# Substitutions in a minibinder against malonic semialdehyde reductase

The target is malonic semialdehyde reductase from Eubacteriales.

Target sequence: MDVLECIRRRRSIRRFKPEKVGRSEIEQLIDCARWAPSWNNCKAVRYTAVENEAELKRIAETLVAPENVRIVGNAPLLLVLSIVKKRSGYERNGTTSTAKGSSWEMFDTGVACQNICLAAHAMGLGTCILASFDEDGVSRQVELPEDEEIIALVACGYPDGSPVPPRRKEVCEILRYRM

Starting binder sequence: MTLEEAAEKFVEKFYKKYPELVEFFEDEEQVYDRAVQMVNIYGGTSEEDLLEGLEFFKEILQYYKDKGSTPSFFN

Predicted starting complex, target first:
Amino acid sequence: MDVLECIRRRRSIRRFKPEKVGRSEIEQLIDCARWAPSWNNCKAVRYTAVENEAELKRIAETLVAPENVRIVGNAPLLLVLSIVKKRSGYERNGTTSTAKGSSWEMFDTGVACQNICLAAHAMGLGTCILASFDEDGVSRQVELPEDEEIIALVACGYPDGSPVPPRRKEVCEILRYRM
Amino acid sequence: MTLEEAAEKFVEKFYKKYPELVEFFEDEEQVYDRAVQMVNIYGGTSEEDLLEGLEFFKEILQYYKDKGSTPSFFN
Repeated sequence: MDVLECIRRRRSIRRFKPEKVGRSEIEQLIDCARWAPSWNNCKAVRYTAVENEAELKRIAETLVAPENVRIVGNAPLLLVLSIVKKRSGYERNGTTSTAKGSSWEMFDTGVACQNICLAAHAMGLGTCILASFDEDGVSRQVELPEDEEIIALVACGYPDGSPVPPRRKEVCEILRYRM
Repeated sequence: MTLEEAAEKFVEKFYKKYPELVEFFEDEEQVYDRAVQMVNIYGGTSEEDLLEGLEFFKEILQYYKDKGSTPSFFN
């Protein structure tokens, strides 16, 4: 698939077929994610794949916001994206390197996350990024290491239908030239 | 009807059925973005599907109203 076509046609997929995502496909998604650039190549983003139906059901029913219950409950795979704290955007002594402070952690995770979404689309999978969930609850449920902070969830599976595309601002509305 | 037509009809029905919740949104464009989210979750275009999605949307808005926040999404 042409990369520009992939970027333009990727959608948030909120309905999935029951077919499992294979371990080779999961590993290929993470292989694409790890090629994202990161702050000083700190390699701090971490990935937990939740495949177990009972665990997915528990997360869906008790740990996500109402609009995410059906999405997670019908997804065969949930990726938990977390980051090792105090690496991205930090000096060795633990102080922040820039005025952005710890925000580089969100940035690094976002770059890796979009690589997953594009790779999934190119492989015939769909993804949906979720930000409304019980962060401490999910962290405990999936036993995240103490030195990691949960950033986002990504529901993943084979699409069940074609979504309505979102509206986007035109290029001229968001691009400025310095002449 | 298409899912896009369903999203448009969802907006229309929301304004008619839940006028008290309209104030959560700055304009119809914001409501349309939510309608897209909702129909993409439900996938159906029947009258029953639209009404079910609309009731669910009301429940979502009430949940966030009780928390003093607004729902988030990535389209």

None of these binders has been made or assayed, so all structures and outcomes are computed predictions.

## V36M+F56D

With V36M+F56D in the binder, predicted affinity decreases sharply. In the starting design, V36 on helix 2 rests against target V164, and F56 on helix 3 covers target P66 and E67. The variant cannot be placed reliably on the target. Aspartate removes a ring and brings negative charge near E67, a plausible penalty, although the longer methionine may also contribute. The starting design remains the parent sequence, the one on which the next variant is built.

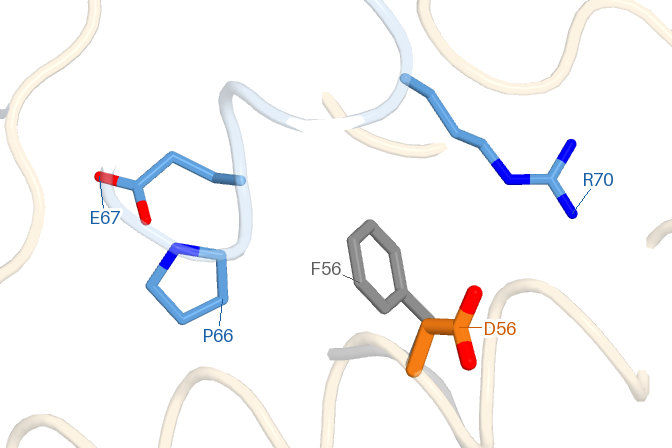
Binder F56D is shown near target P66, E67 and R70, with the old side chain gray, the new one orange and target residues blue. In every panel, a dashed line is a polar contact in that particular model; only those that persist from model to model count as bonds in the text.

## Y32N

Y32N is predicted to bind worse and is discarded. Y32, on helix 2, lies against target R167, whereas the asparagine variant has no dependable binding geometry. An aromatic ring offers arginine a broad surface, which a short amide probably cannot replace.

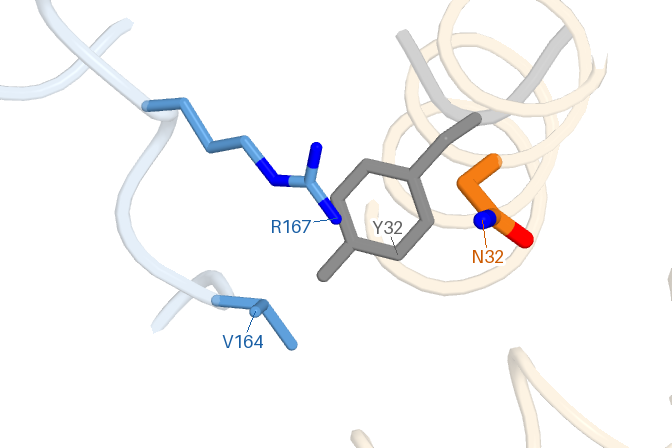
Binder Y32N is shown with target V164 and R167.

## E23G+Y42F+I60L

The modelled interface improves with E23G+Y42F+I60L, and this variant becomes the parent sequence. On helix 3, I60 touches target E67, while L60 reaches P66 as well. On helix 2, F42 keeps the tyrosine's contact with target R70, suggesting that the hydroxyl is dispensable. Loop position 23 has no persistent target contact in either form. Leucine's added packing is an attractive explanation, but the three effects cannot be separated.

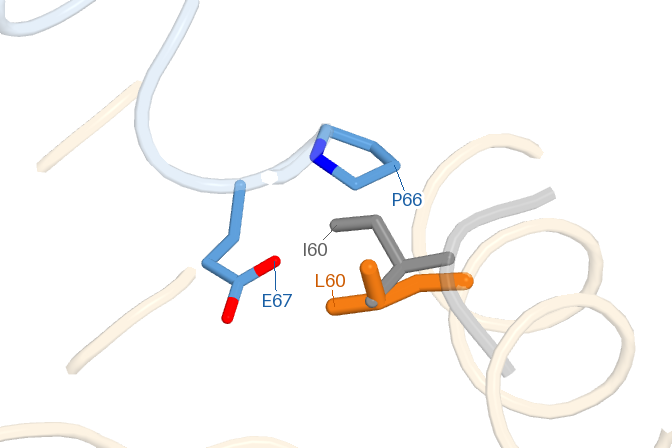
Binder I60L is shown with target P66 and E67.

## V36Y+L60K

V36Y+L60K is predicted to be severely damaging, so neither substitution is kept. The parent sequence sets V36 against target V164 and L60 against target P66 and E67, but the variant yields no trustworthy complex. Although lysine might seem a natural partner for E67, it gives up leucine's compact nonpolar surface. Tyrosine, like methionine earlier, may also be too large for position 36.

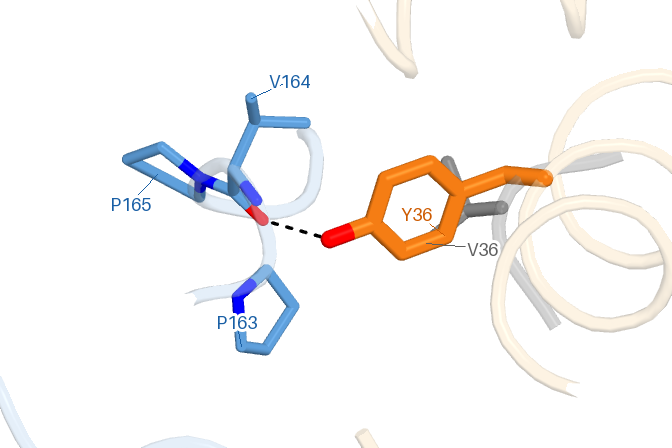
Binder V36Y appears beside target P163, V164 and P165.

## I41Q+F42Q

Predicted affinity is lower for I41Q+F42Q, and the parent sequence stands. On helix 2, I41 contacts target R14, R70 and I71. Q41 retains R14 and I71 and hydrogen-bonds to the backbone of target E67, but leaves R70. Q42 also gives up R70 and only grazes target R15. Elsewhere, binder E52 loses its salt bridge to R70, and binder F56 loses target P66. The new hydrogen bond apparently does not make up for these losses.

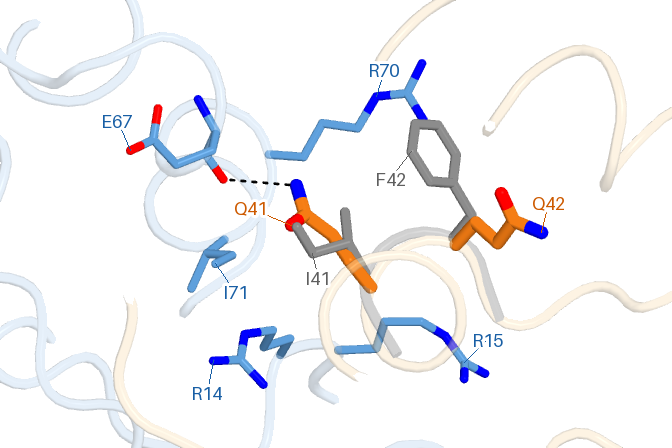
Binder I41Q+F42Q is shown with target R14, R15, E67, R70 and I71.

## N40T+I41D+L60Y

With N40T+I41D+L60Y, the modelled interface deteriorates greatly, and the variant is dropped. N40, on helix 2, normally lies against target P163 and V164, hydrogen-bonds to the V164 backbone and uses its own backbone to bond with target R15. No credible arrangement emerges after the change. Threonine may fail to reproduce that network, aspartate puts charge beside nonpolar target I71, and tyrosine may crowd target P66 and E67. Any of these could be responsible.

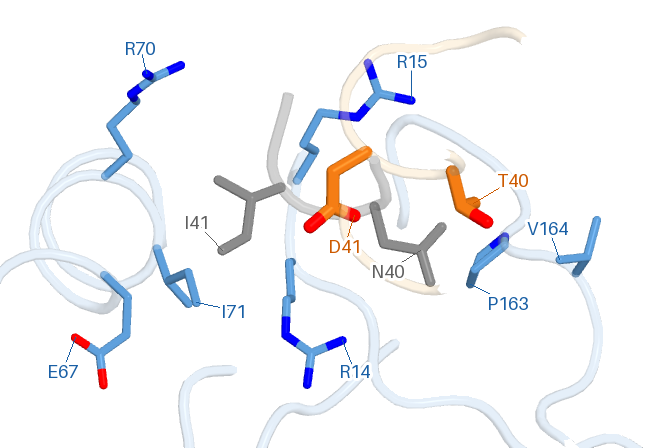
Binder N40T+I41D is shown with target R14, R15, E67, R70, I71, P163 and V164.

## L3I

L3I is predicted to bind far worse and is not retained. L3, on helix 1, only brushes target R15, S162 and V164, yet its isomer leaves the binder without a reliable placement. Such light contacts do not explain the result. One possibility is that isoleucine, which branches at the beta carbon next to the backbone, disturbs the helix or its packing within the binder.

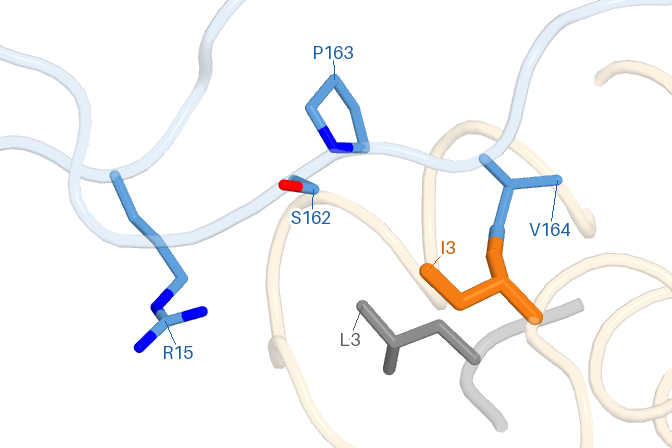
Binder L3I appears with target R15, S162, P163 and V164.

## F56W+Y64W

Predicted affinity decreases with F56W+Y64W, so both helix 3 positions stay as they are. F56 touches target P66 and E67, whereas W56 touches only E67. W64 preserves the tyrosine's packing and hydrogen bond with E67 and adds target A65, but the salt bridge between binder E52 and target R70 disappears. The larger rings may shift how the helix sits, gaining one contact at the expense of others.

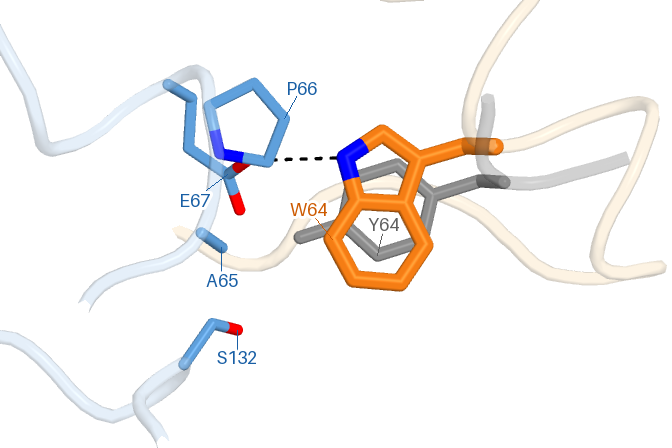
Binder Y64W is shown with target A65, P66, E67 and S132.

## N40F+G43E+S72D

For N40F+G43E+S72D, predicted affinity is much lower, and the parent sequence is unchanged. The variant's position on the target is uncertain, so only the old contacts offer clues. Phenylalanine lacks the amide with which N40 can bond to the backbone of target V164. In the binder's loops, G43 skims target R15 and S72 hydrogen-bonds to target S132. Replacing glycine could strain its loop, and aspartate cannot donate a hydrogen bond as serine does.

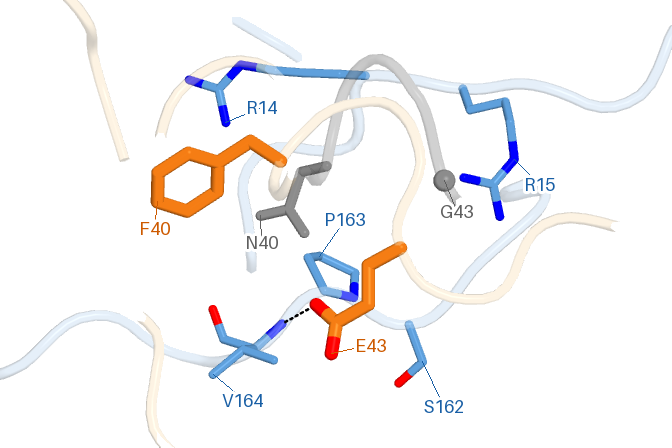
Binder N40F+G43E is shown with target R14, R15, S162, P163 and V164.

## E4W

E4W is predicted to be highly damaging and is set aside. E4, on helix 1, leans on target V164, while the tryptophan variant finds no well-defined bound position. A nonpolar neighbour does not guarantee room for a large ring. Binder V36 and N40 already sit against V164, so crowding is a reasonable guess.

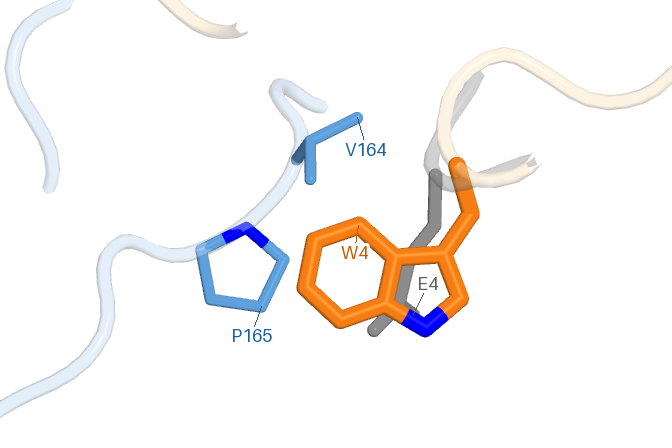
Binder E4W appears beside target V164 and P165.

## L3V+Y64K

The modelled interface deteriorates severely with L3V+Y64K, and neither substitution carries forward. L3 makes only glancing contacts, while Y64 both lies against and hydrogen-bonds to target E67. The variant gives no convincing complex to compare. Valine is beta-branched like isoleucine and may cause the same trouble at position 3. Lysine complements the charge of E67, but may be a poor replacement for the ring's packing.

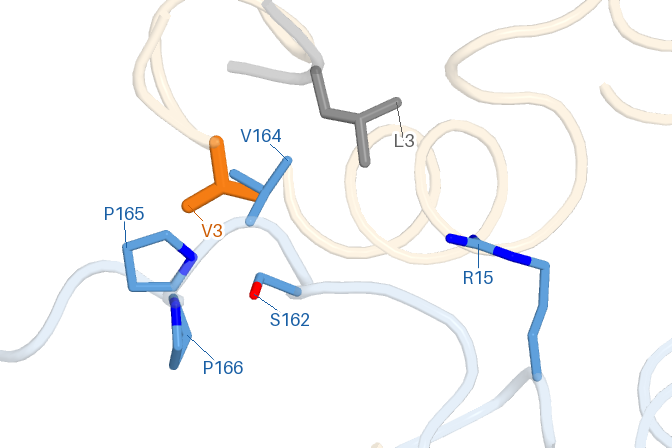
Binder L3V, overlaid on the earlier design's pose, is shown with target R15, S162, V164, P165 and P166.

## Y64M+F74I

Y64M+F74I is predicted to bind much worse and is rejected. F74, in the binder's terminal loop, sits against target I129 and A131 while its backbone hydrogen-bonds to target S12 and R14. The new contacts cannot be assigned with confidence. Methionine removes the ring and hydroxyl that Y64 presents to target E67, and isoleucine reshapes the loop's nonpolar contact, so two attachment points may suffer together.

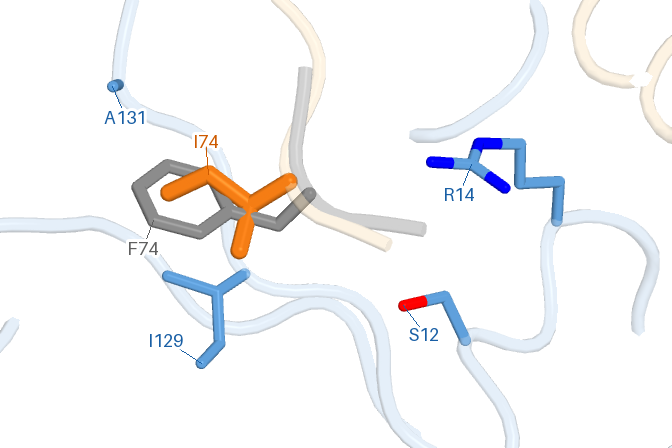
Binder F74I is shown with target S12, R14, I129 and A131.

## L3M+I41L

Predicted affinity increases with L3M+I41L, and both substitutions enter the parent sequence. M3 brushes only target V164, where leucine also approached R15 and S162. L41 keeps target R14 and I71 but lacks the R70 contact in this model, and binder F56 loses target P66. The contacts therefore do not explain the gain. Methionine and leucine both suit helices and lack beta branching, which fits the earlier results at position 3, though neither is tested alone.

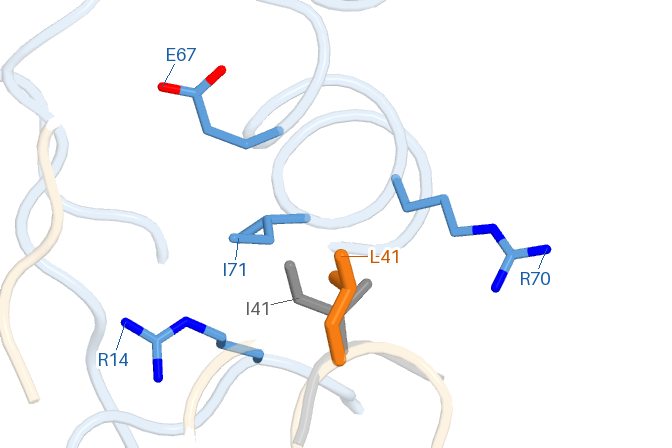
Binder I41L appears with target R14, E67, R70 and I71.

## G44A+L50V

G44A+L50V is predicted to be advantageous and is carried forward. Neither loop position 44 nor position 50 on helix 3 maintains contact with the target, before or after. Alanine may restrict the loop's flexibility and valine may adjust internal packing, but both ideas are conjecture.

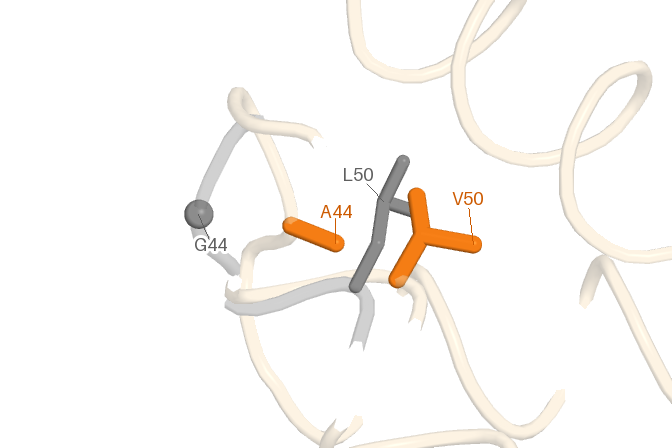
Binder G44A+L50V is shown, with no target residue close enough to draw.

## E28D

With E28D, predicted affinity is higher, and the variant becomes the parent sequence. The substitution shortens an acidic side chain on helix 2, and neither version engages the target steadily. Farther along that helix, the hydrogen bond from the N40 backbone to target R15, seen in an earlier parent sequence, reappears. This suggests an indirect effect on how the helix sits.

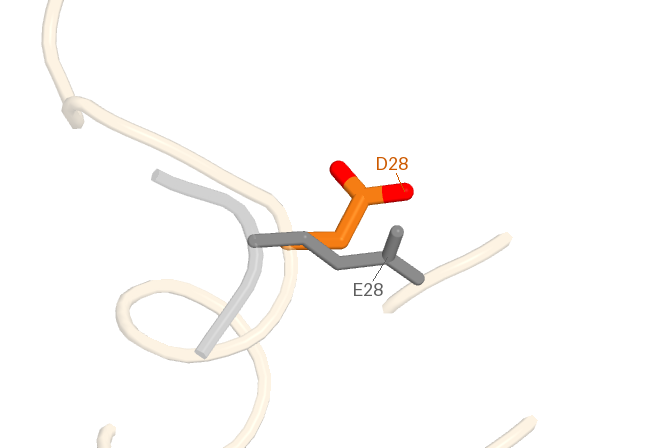
Binder E28D is shown, with no target residue near enough to include.

## S72V+F74I

S72V+F74I is predicted to bind worse and is not adopted. Serine and valine at position 72 both merely graze target E67 and S132. I74 keeps the backbone hydrogen bonds to target S12 and R14 and the contact with I129, and adds A131.

Elsewhere, binder Q37 gains a hydrogen bond to target R14 and binder F73 meets target E67. However, binder L41 loses R14, and binder F56 loses target P66, a contact present again in the parent sequence. The altered loop may be accommodated at the cost of helix packing. Both variants containing F74I fare poorly, but neither isolates it.

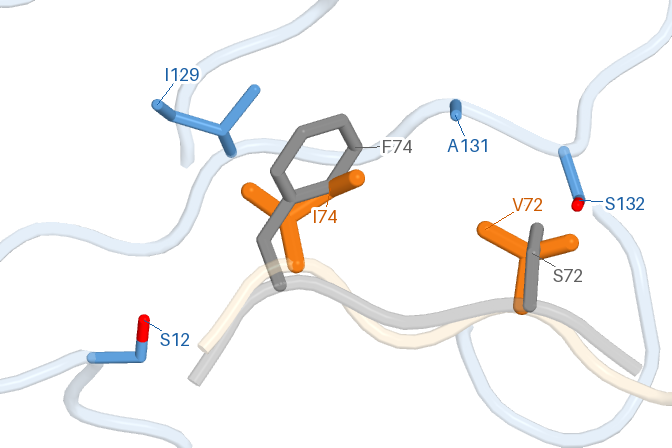
Binder S72V+F74I is shown with target S12, I129, A131 and S132.

## The resulting design

The best design overall carries L3M+E23G+E28D+I41L+Y42F+G44A+L50V+I60L. It is predicted to bind far better than the starting design, and its interface is modelled with confidence.

Final binder sequence: MTMEEAAEKFVEKFYKKYPELVGFFEDDEQVYDRAVQMVNLFGATSEEDVLEGLEFFKELLQYYKDKGSTPSFFN

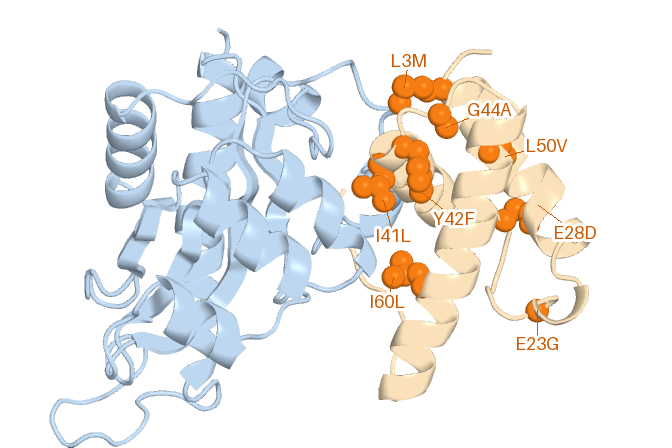
The whole final complex is shown with the target pale blue, the binder pale orange and the side chains that differ from the start as orange spheres.

## What this target wants from a binder

On binder helix 2, the predictions favor a compact V36 against target V164, with N40 hydrogen-bonding to target R15 and the V164 backbone. Nonpolar residues are preferred next to them, with L41 against target R14, R70 and I71, and F42 against R70. Target R167 takes both an aromatic partner, binder Y32, and a salt bridge from binder E29.

On helix 3, the favored arrangement surrounds target P66 and E67 with binder F56, L60, Y63 and Y64, the last also hydrogen-bonding to target E67 and S132. In the terminal loop, binder F74 rests on target I129 and bonds through its backbone to S12 and R14, while binder N75 engages target R14, P166 and R168. Binder E29, Y63 and N75 are never varied, so their roles rest on modelled contacts alone.

The predictions argue most directly against isoleucine at binder position 3, tryptophan at 4 and asparagine at 32. Combined substitutions also caution against enlarging V36, replacing N40, Y64 or F74, making positions 41 and 42 polar, or putting charges at 56, 60 and 64. Although this site is rich in charged residues, the models mostly favor well-fitted nonpolar and aromatic surfaces against it, supported by modest substitutions away from the interface.